# Redesigning a minibinder, substitution by substitution

The target was a pentapeptide repeat-containing protein from Candidatus Saccharibacteria.

Target sequence: MSASKSMDTSEMAVAIRNNDYAGYQRARYPAVTDGDEVVFHDEDFSDVDFAKFNMGFMVFINCNLDGAKHLSGQPITLEKCSAKGIDLRDTSTIINAKQSDLTGMLYDDQTVLANDTIGSTLTDCQLDEQATSFLRERGVTIDE

Starting binder: NKEEKRETLLKIQAEILSNLDKNMEDDLELAGFPPKSYKKISKKYKRWKEWVSKVISENLKRV

Modelled complex:
């Protein structure tokens, strides 16, 4: 994974922000032919509905995912992200987060998250007390 | 309880693996099916599916 060459994902990000599936597909084509992991840096995905923009594994570094939704089935990694109010209702996935703000995270009894076997799922993250209790009760590791 | 936690983990695994299979089909269609791209894409998704299965297996040990 770390040996993969990072590609410019800015056109992909623009298409996603504009809910432009056709543009997303065109921008994604180089990545699928190279087999590279798609990593977003410094992008704004606030309030984005990811149902149509599924990439398998998604990595976000220094991105804004405030209010993002429909991430079920999509393992994600967040580093130094704002994800305030991220909507994990009816979501089954694996989340790894470091140094990210998850204040106001939405969850329900259908929310299902699993830990990463190589470390804590959430490390140095901001999280509401109630959400922290909810996640720990369901087996999510939270390190501070 | 332990049985609920186990069922939850298996649901996560099934949903993620199903999603990865759909994404692989989409990627193969976009690539146009050249032999080298097929092998590279298949290897990528095999690695990801193996990682998901490992994560779930480790979590099941904690149930």
């Amino acid at each position: 994974m770390s040996a993969s060459k990072s590609m410019d994902t800015s056109e992909m990000a623009v298409a996603i922000r504009n809910n432009d599936y056709a543009g997303y597909q065109r921008a994604r084509y180089p990545a699928v032919t190279d087999g590279d992991e798609v990593v977003f840096h410094d992008e704004d995905f606030s309030d984005v509905d990811f149902a149509k923009f599924n990439m398998g594994f998604m990595v976000f570094i220094n991105c804004n995912l405030d209010g993002a939704k429909h991430l079920s089935g999509q393992p994600i990694t967040l580093e130094k992200c704002s994800a305030k109010g991220i909507d994990l209702r009816d979501t089954s996935t694996i989340i790894n987060a470091k140094q990210s703000d998850l204040t106001g995270m939405l969850y329900d009894d259908q929310t299902v998250l699993a830990n990463d076997t190589i470390g804590s799922t959430l490390t140095d993250c901001q999280l509401d007390e109630q959400a922290t209790s909810f996640l720990r009760e369901r087996g999510v590791t939270i390190d501070e | 309880n332990k049985e609920e936690k186990r069922e939850t983990l298996l649901k996560i695994q099934a949903e993620i693996l199903s999603n990865l299979d759909k994404n692989m089909e989409d990627d193969l269609e976009l690539a146009g099916f050249p032999p080298k791209s097929y092998k590279k894409i298949s290897k990528k998704y095999k690695r990801w599916k193996e990682w998901v299965s490992k994560v779930i297996s480790e979590n099941l040990k904690r149930v």

All structures and effects on binding here are a prediction model's presumably reasonable guesses, and none was measured.

## Round 1: Glu15Asp/Asp21Leu/Trp48Tyr

In the binder's first helix, Glu15 hydrogen-bonded to target Ser72, while Asp21 had no regular partner. In the second helix, Trp48 rested on target Met1 and Phe57.

With all three replaced, predicted binding was much weaker than at the start. No reliable bound arrangement emerged, so the contacts could not tell us which substitution was responsible.

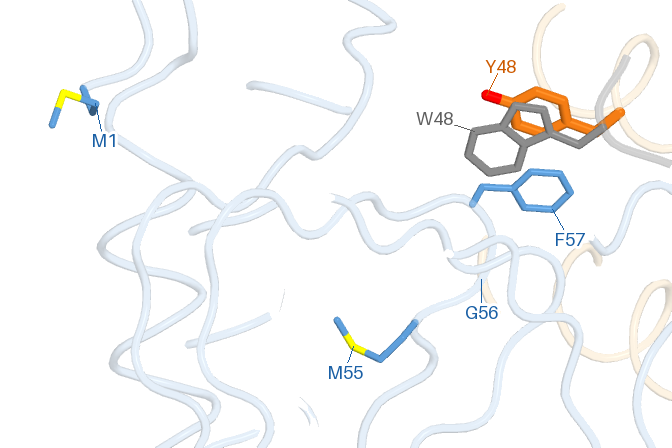
Trp48Tyr, with the old side chain in gray, the new one in orange, and target Met1, Met55, Gly56 and Phe57 in blue. These views use one predicted model apiece and draw its polar contacts as dashes; a bond that most other predictions lack is treated as absent in the text.

## Round 2: Trp48His

Back on the starting design, the same tryptophan over target Met1 and Phe57 became histidine. This variant was expected to be a stronger binder, and it became the running best.

His48 still touched target Phe57 and added a hydrogen bond to target Glu37. Along the same helix, binder Lys40 and Arg47 formed salt bridges with target Asp34 and Glu37, respectively, and binder Lys44 bonded to the backbone of target Asp36. A smaller, polar ring probably let the helix settle against this acidic stretch.

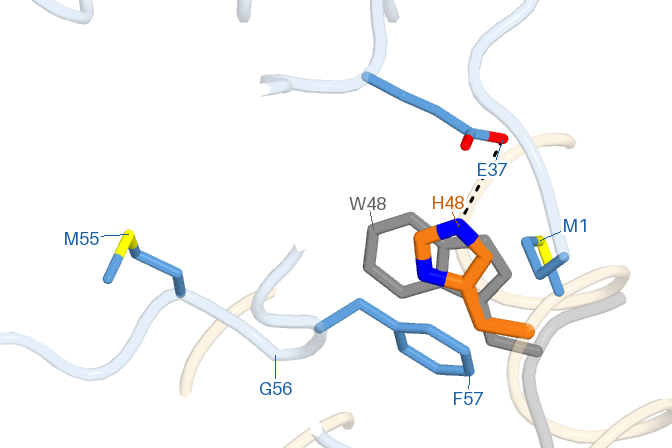
Trp48His beside target Met1, Glu37 and Phe57.

## Round 3: Asn19Leu

Binder Asn19, in the first helix, hydrogen-bonded to the backbone of target Gly73. Leucine offered a similar size without the polar amide.

Predicted binding became much weaker, and the binder could not be placed with confidence. Leucine's side chain cannot hydrogen-bond, so it may have left the target's loop without a polar partner.

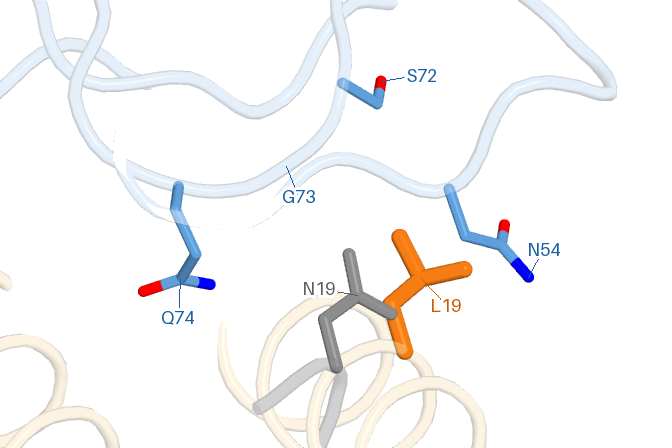
Asn19Leu near target Asn54, Ser72 and Gly73.

## Round 4: Asn19Thr/Lys40Arg

Here binder Asn19, the partner of target Gly73, became threonine, while Lys40, paired with target Asp34, became arginine. The result was expected to be a weaker binder than the running best.

Arg40 preserved the salt bridge, whereas Thr19 touched Gly73 without bonding to it. That missing hydrogen bond was the likelier cause, although neither substitution was tested alone.

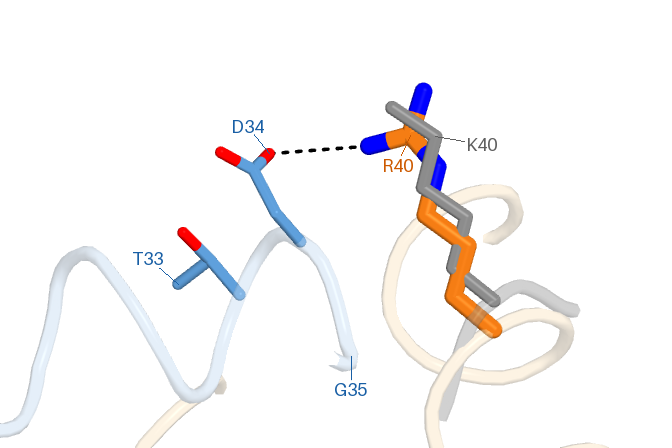
Lys40Arg with target Thr33, Asp34 and Gly35.

## Round 5: Ser37Asn/Lys40Arg/Arg47Asp

These positions all lay on the binder's second helix. Ser37 bonded to the backbone of target Thr33, and Lys40 and Arg47 paired with target Asp34 and Glu37. Predicted binding came out weaker.

Asn37 and Arg40 both bonded to the Thr33 backbone, but the salt bridges were gone, and Asp47 found no lasting partner. Reversing a positive charge beside an acidic surface plausibly contributed.

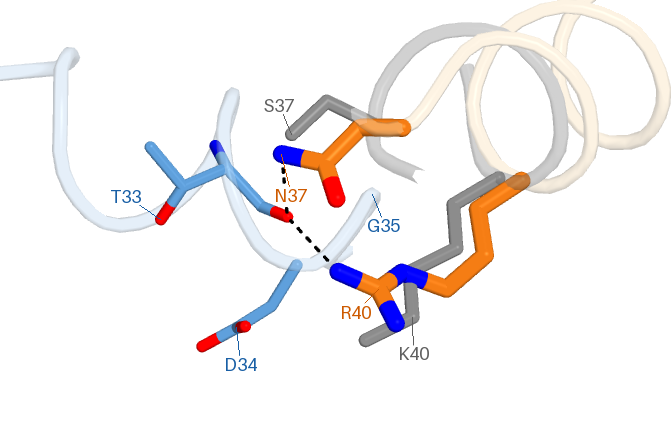
Lys40Arg and Ser37Asn alongside target Thr33, Asp34 and Gly35.

## Round 6: Ile16Tyr

Ile16, on the binder's first helix, nestled among target Gly73, Pro75, Thr93 and Ile94. With tyrosine there, the design was expected to be a much weaker binder.

The prediction gave no dependable complex. Presumably a long, rigid ring with a hydroxyl could not fit the space that suited isoleucine.

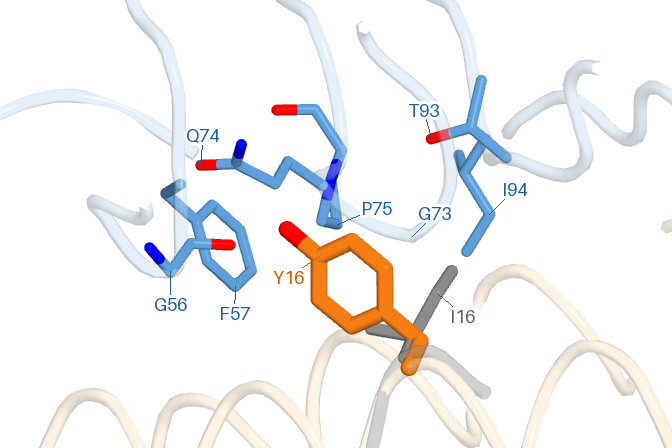
Ile16Tyr overlaid on the earlier complex, among target Gly73, Pro75, Thr93 and Ile94.

## Round 7: His48Asp

Binder His48, which bonded to target Glu37 and leaned on target Phe57, was next exchanged for aspartate. Predicted binding was far weaker, with no trustworthy placement of the binder.

Aspartate removed the ring and would have put a negative charge beside Glu37, so lost packing and repulsion were both likely.

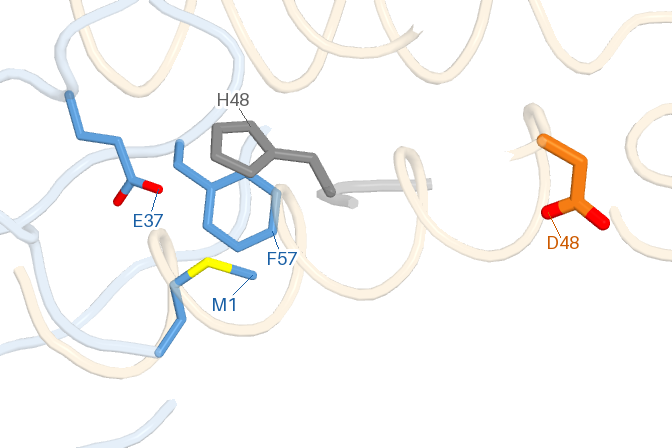
His48Asp overlaid on the earlier complex, with target Met1, Glu37 and Phe57.

## Round 8: His48Phe/Asn59Val

This round replaced binder His48, next to target Glu37 and Phe57, together with Asn59, which bonded to the backbone of target Asn115 from late in the second helix. The pair gave much weaker predicted binding and left the docking uncertain.

Phenylalanine supplied a ring, but neither new side chain could hydrogen-bond. Either loss might have mattered.

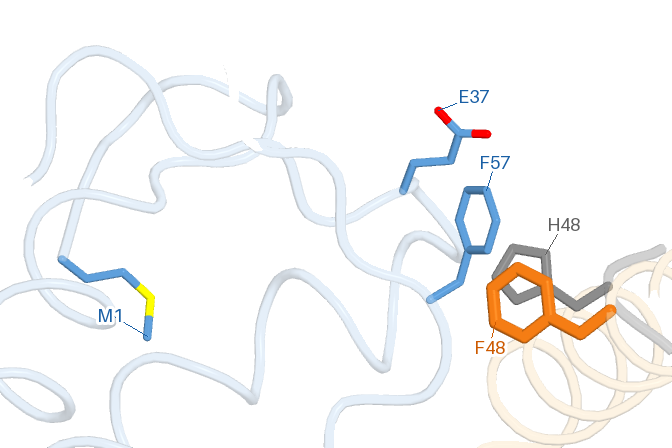
His48Phe next to target Met1, Glu37 and Phe57.

## Round 9: Ile12Asp/Trp51Ile

Binder Ile12, in the first helix, lay against target Thr93 and Val112. Trp51, in the second, covered target Phe57, Pro75 and Ile94. Changing both was expected to make a far weaker binder.

No convincing interface remained to inspect. Burying a charge at position 12 and shrinking the side chain at 51 could each have disrupted the nonpolar packing.

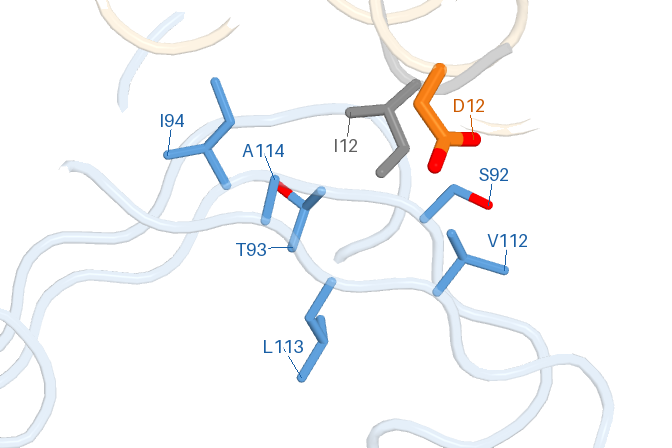
Ile12Asp superimposed on the earlier complex, near target Thr93, Val112 and Ala114.

## Round 10: Ile16Asn/Trp51Arg/Glu58Trp

Binder Ile16 and Trp51 shared target Pro75 and Ile94, while Glu58, late in the second helix, had no consistent contact. Predicted binding was much weaker after these substitutions, and the binder's position was unresolved.

A polar amide and a charged side chain probably suited that hydrophobic patch poorly, though their effects could not be separated from that of Trp58.

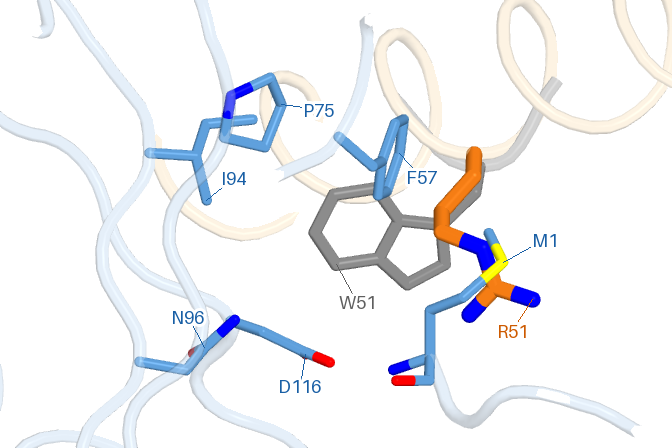
Trp51Arg superimposed on the earlier complex, with target Phe57, Pro75, Ile94 and Asp116.

## Round 11: Ile12Arg/Asn23Gln/Ala31Tyr

Along the binder's first helix, Ile12 touched target Thr93 and Val112, Asn23 met target Asn54 and Met55, and Ala31 sat against target Thr33. The variant was expected to be a much weaker binder.

The binder shifted on the target. Arg12 only grazed target Val112 and Arg138, Gln23 bonded to the backbone of target Gln74, and Tyr31 lay on target Tyr29 and Val32. Binder Thr8 and Glu15 lost contacts too. One possible explanation was that a long, charged arginine could not occupy isoleucine's seat and displaced the helix.

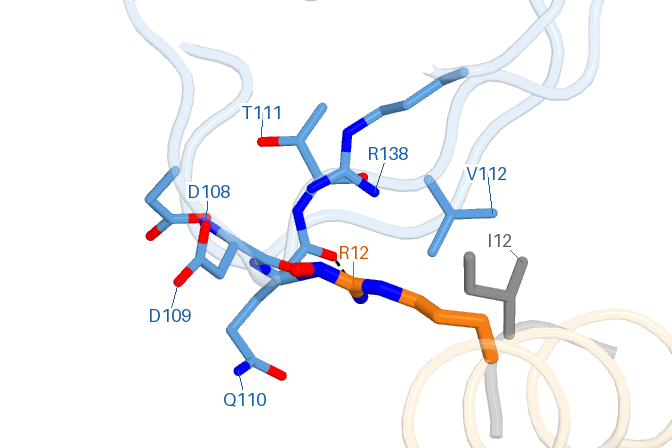
Ile12Arg near target Val112 and Arg138, with the earlier binder overlaid on the new arrangement.

## Round 12: Leu30Phe/His48Lys/Lys61Ala

Binder Leu30, in the first helix, touched target Tyr29 and Val32. In the second, His48 engaged target Glu37 and Phe57, and Lys61 had no steady partner. This combination made predicted binding weaker, so the Trp48His design remained the running best.

Phe30 met target Gln25 and Tyr29, Ala61 stayed out of contact, and Lys48 formed a salt bridge with Glu37 while still touching Phe57. However, binder Lys44 lost its bond to the backbone of target Asp36. Perhaps the fit along that loop mattered more than an added charge pair.

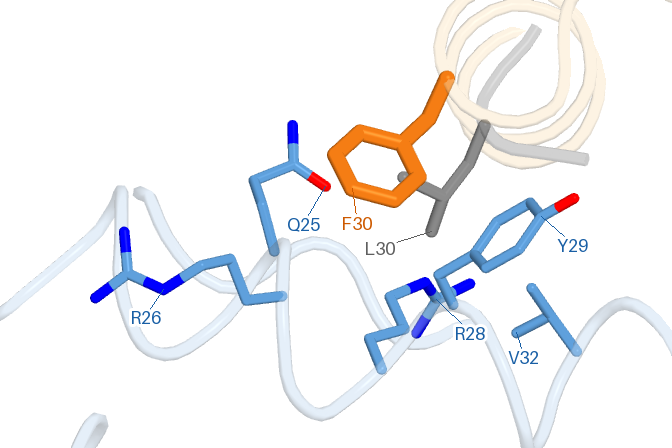
Leu30Phe among target Gln25, Tyr29 and Val32.

## Round 13: Thr8Asn/Glu15Asp

In the binder's first helix, Thr8 touched target Val112, and Glu15 bonded to target Ser72 while resting on Gly73. Predicted binding was stronger, and both substitutions joined Trp48His in the running best.

Asn8 kept the Val112 contact, while Asp15 switched its hydrogen bond to target Ser92. Binder Ile12 regained a contact with target Ala114, although binder Leu20, Asn23 and Trp51 each lost some packing. The shorter acid may have seated the helix better against the target's strands, but Asn8 could share the credit. Glu15Asp had also appeared in round 1, a reminder that a group's outcome need not apply to each member.

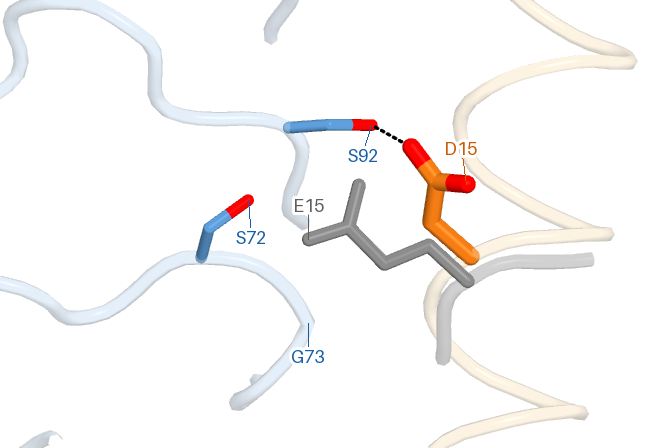
Glu15Asp with target Ser72, Gly73 and Ser92.

## Round 14: Lys5Arg/Ile16Leu/Ile41Val

On the binder's first helix, Lys5 brushed target Glu137 and Ile16 sat among target Gly73, Pro75, Thr93 and Ile94. On the second, Ile41 touched target Val32. Each substitution stayed within its chemical family.

The design was expected to be a far weaker binder. It moved on the target, with Leu16 now against target Gln74 and Ser92, Val41 scarcely reaching Val32, and Arg5 unengaged. Binder Asn8, Ile12 and Asp15 also lost packing. Together with round 6, this suggested that position 16 needed isoleucine's particular shape, although leucine was never tested alone.

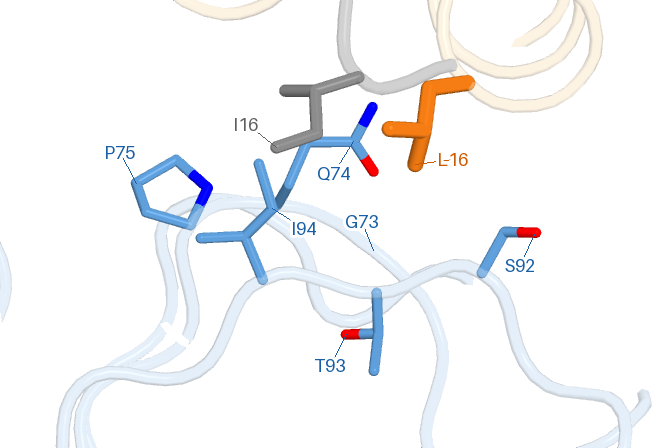
Ile16Leu amid target Gly73, Gln74, Pro75, Ser92 and Ile94.

## Round 15: Asn23Ala/Trp51Tyr/Lys61Ala

In the running best, Asn23 bonded to target Asn54 and the backbone of Gly56. Binder Trp51 lay on target Phe57, Ile94 and Asp116, and Lys61 remained unpartnered. With these replaced, predicted binding was stronger, and all three substitutions were carried forward.

Tyr51 kept Phe57 and Asp116 as neighbors and added hydrogen bonds to target Asn96 and Asp116. Ala23 made only glancing contact, and Ala61 nothing steady. Meanwhile, binder Asn19 gained a backbone hydrogen bond with target Asn54, and binder Leu20 and Lys44 packed against target Gly56 and Asp36, respectively. Tyrosine's hydroxyl plausibly suited the polar rim of the patch, while the small Ala23 may have let its helix approach more closely.

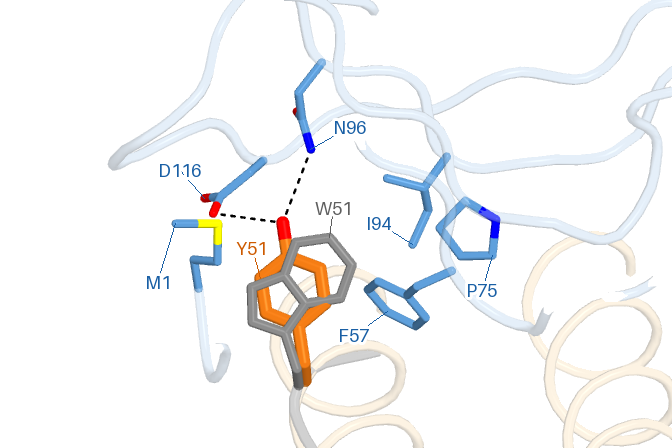
Trp51Tyr beside target Phe57, Ile94, Asn96 and Asp116.

## Round 16: Leu9Phe/Lys11Thr/Lys54Tyr

Leu9 and Lys11, on the binder's first helix, lightly touched the target, the former at Ala114 and the latter at Ser92 and Val112. Lys54, on the second, skimmed target Asp116.

Predicted binding was much weaker than for the running best, and no binding mode could be assigned with confidence. Such faint original contacts did not explain so large a change.

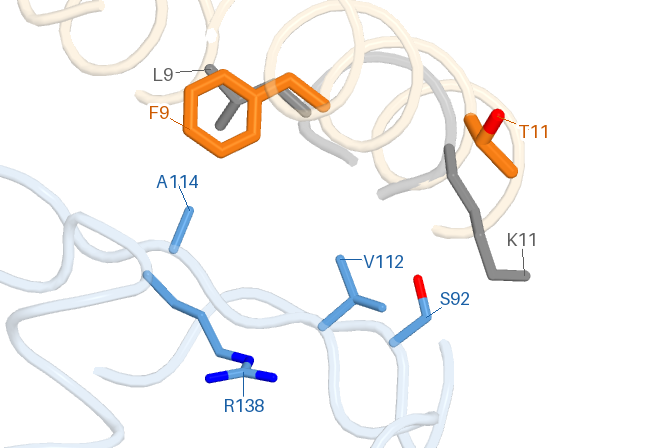
Leu9Phe and Lys11Thr overlaid on the earlier complex, near target Ser92, Val112 and Ala114.

## Thr8Asn/Glu15Asp/Asn23Ala/Trp48His/Trp51Tyr/Lys61Ala

The best design overall came from round 15 and included the substitutions from rounds 2 and 13. It was expected to be a much stronger binder than the starting design, and its interface was predicted with confidence.

Final binder: NKEEKRENLLKIQADILSNLDKAMEDDLELAGFPPKSYKKISKKYKRHKEYVSKVISENLARV

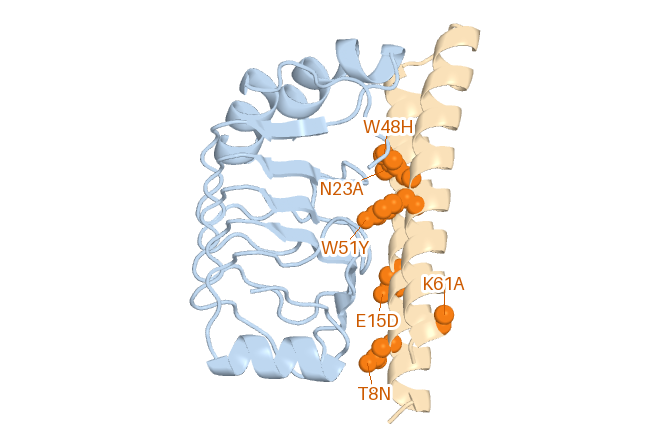
The whole final complex, with the target in pale blue, the binder in pale orange, and side chains that differ from the start as orange spheres.

## What this target wanted from a binder

At the center, the predictions favored closely fitting nonpolar side chains: binder Ile12 against target Thr93 and Val112 through Ala114, and binder Ile16 against target Gly73, Pro75, Thr93 and Ile94. Over target Phe57, they favored rings that could also hydrogen-bond, with binder His48 reaching target Glu37 and binder Tyr51 reaching target Asn96 and Asp116.

Around that center, the preferred design used short polar side chains, Asp15 for target Ser92 and Asn19 for target Asn54 and Gly73, with a small alanine at binder position 23. Its positive Lys40, Lys44 and Arg47 faced the target's acidic stretch from Asp34 to Glu37.

The clearest things to avoid in the binder, each tested alone, were tyrosine at 16, leucine at 19 and aspartate at 48. With less certainty, because the substitutions came in groups, the predictions also disfavored a charge at 12, other replacements for Ile16, an acid at 47 and the loss of the ring at 51.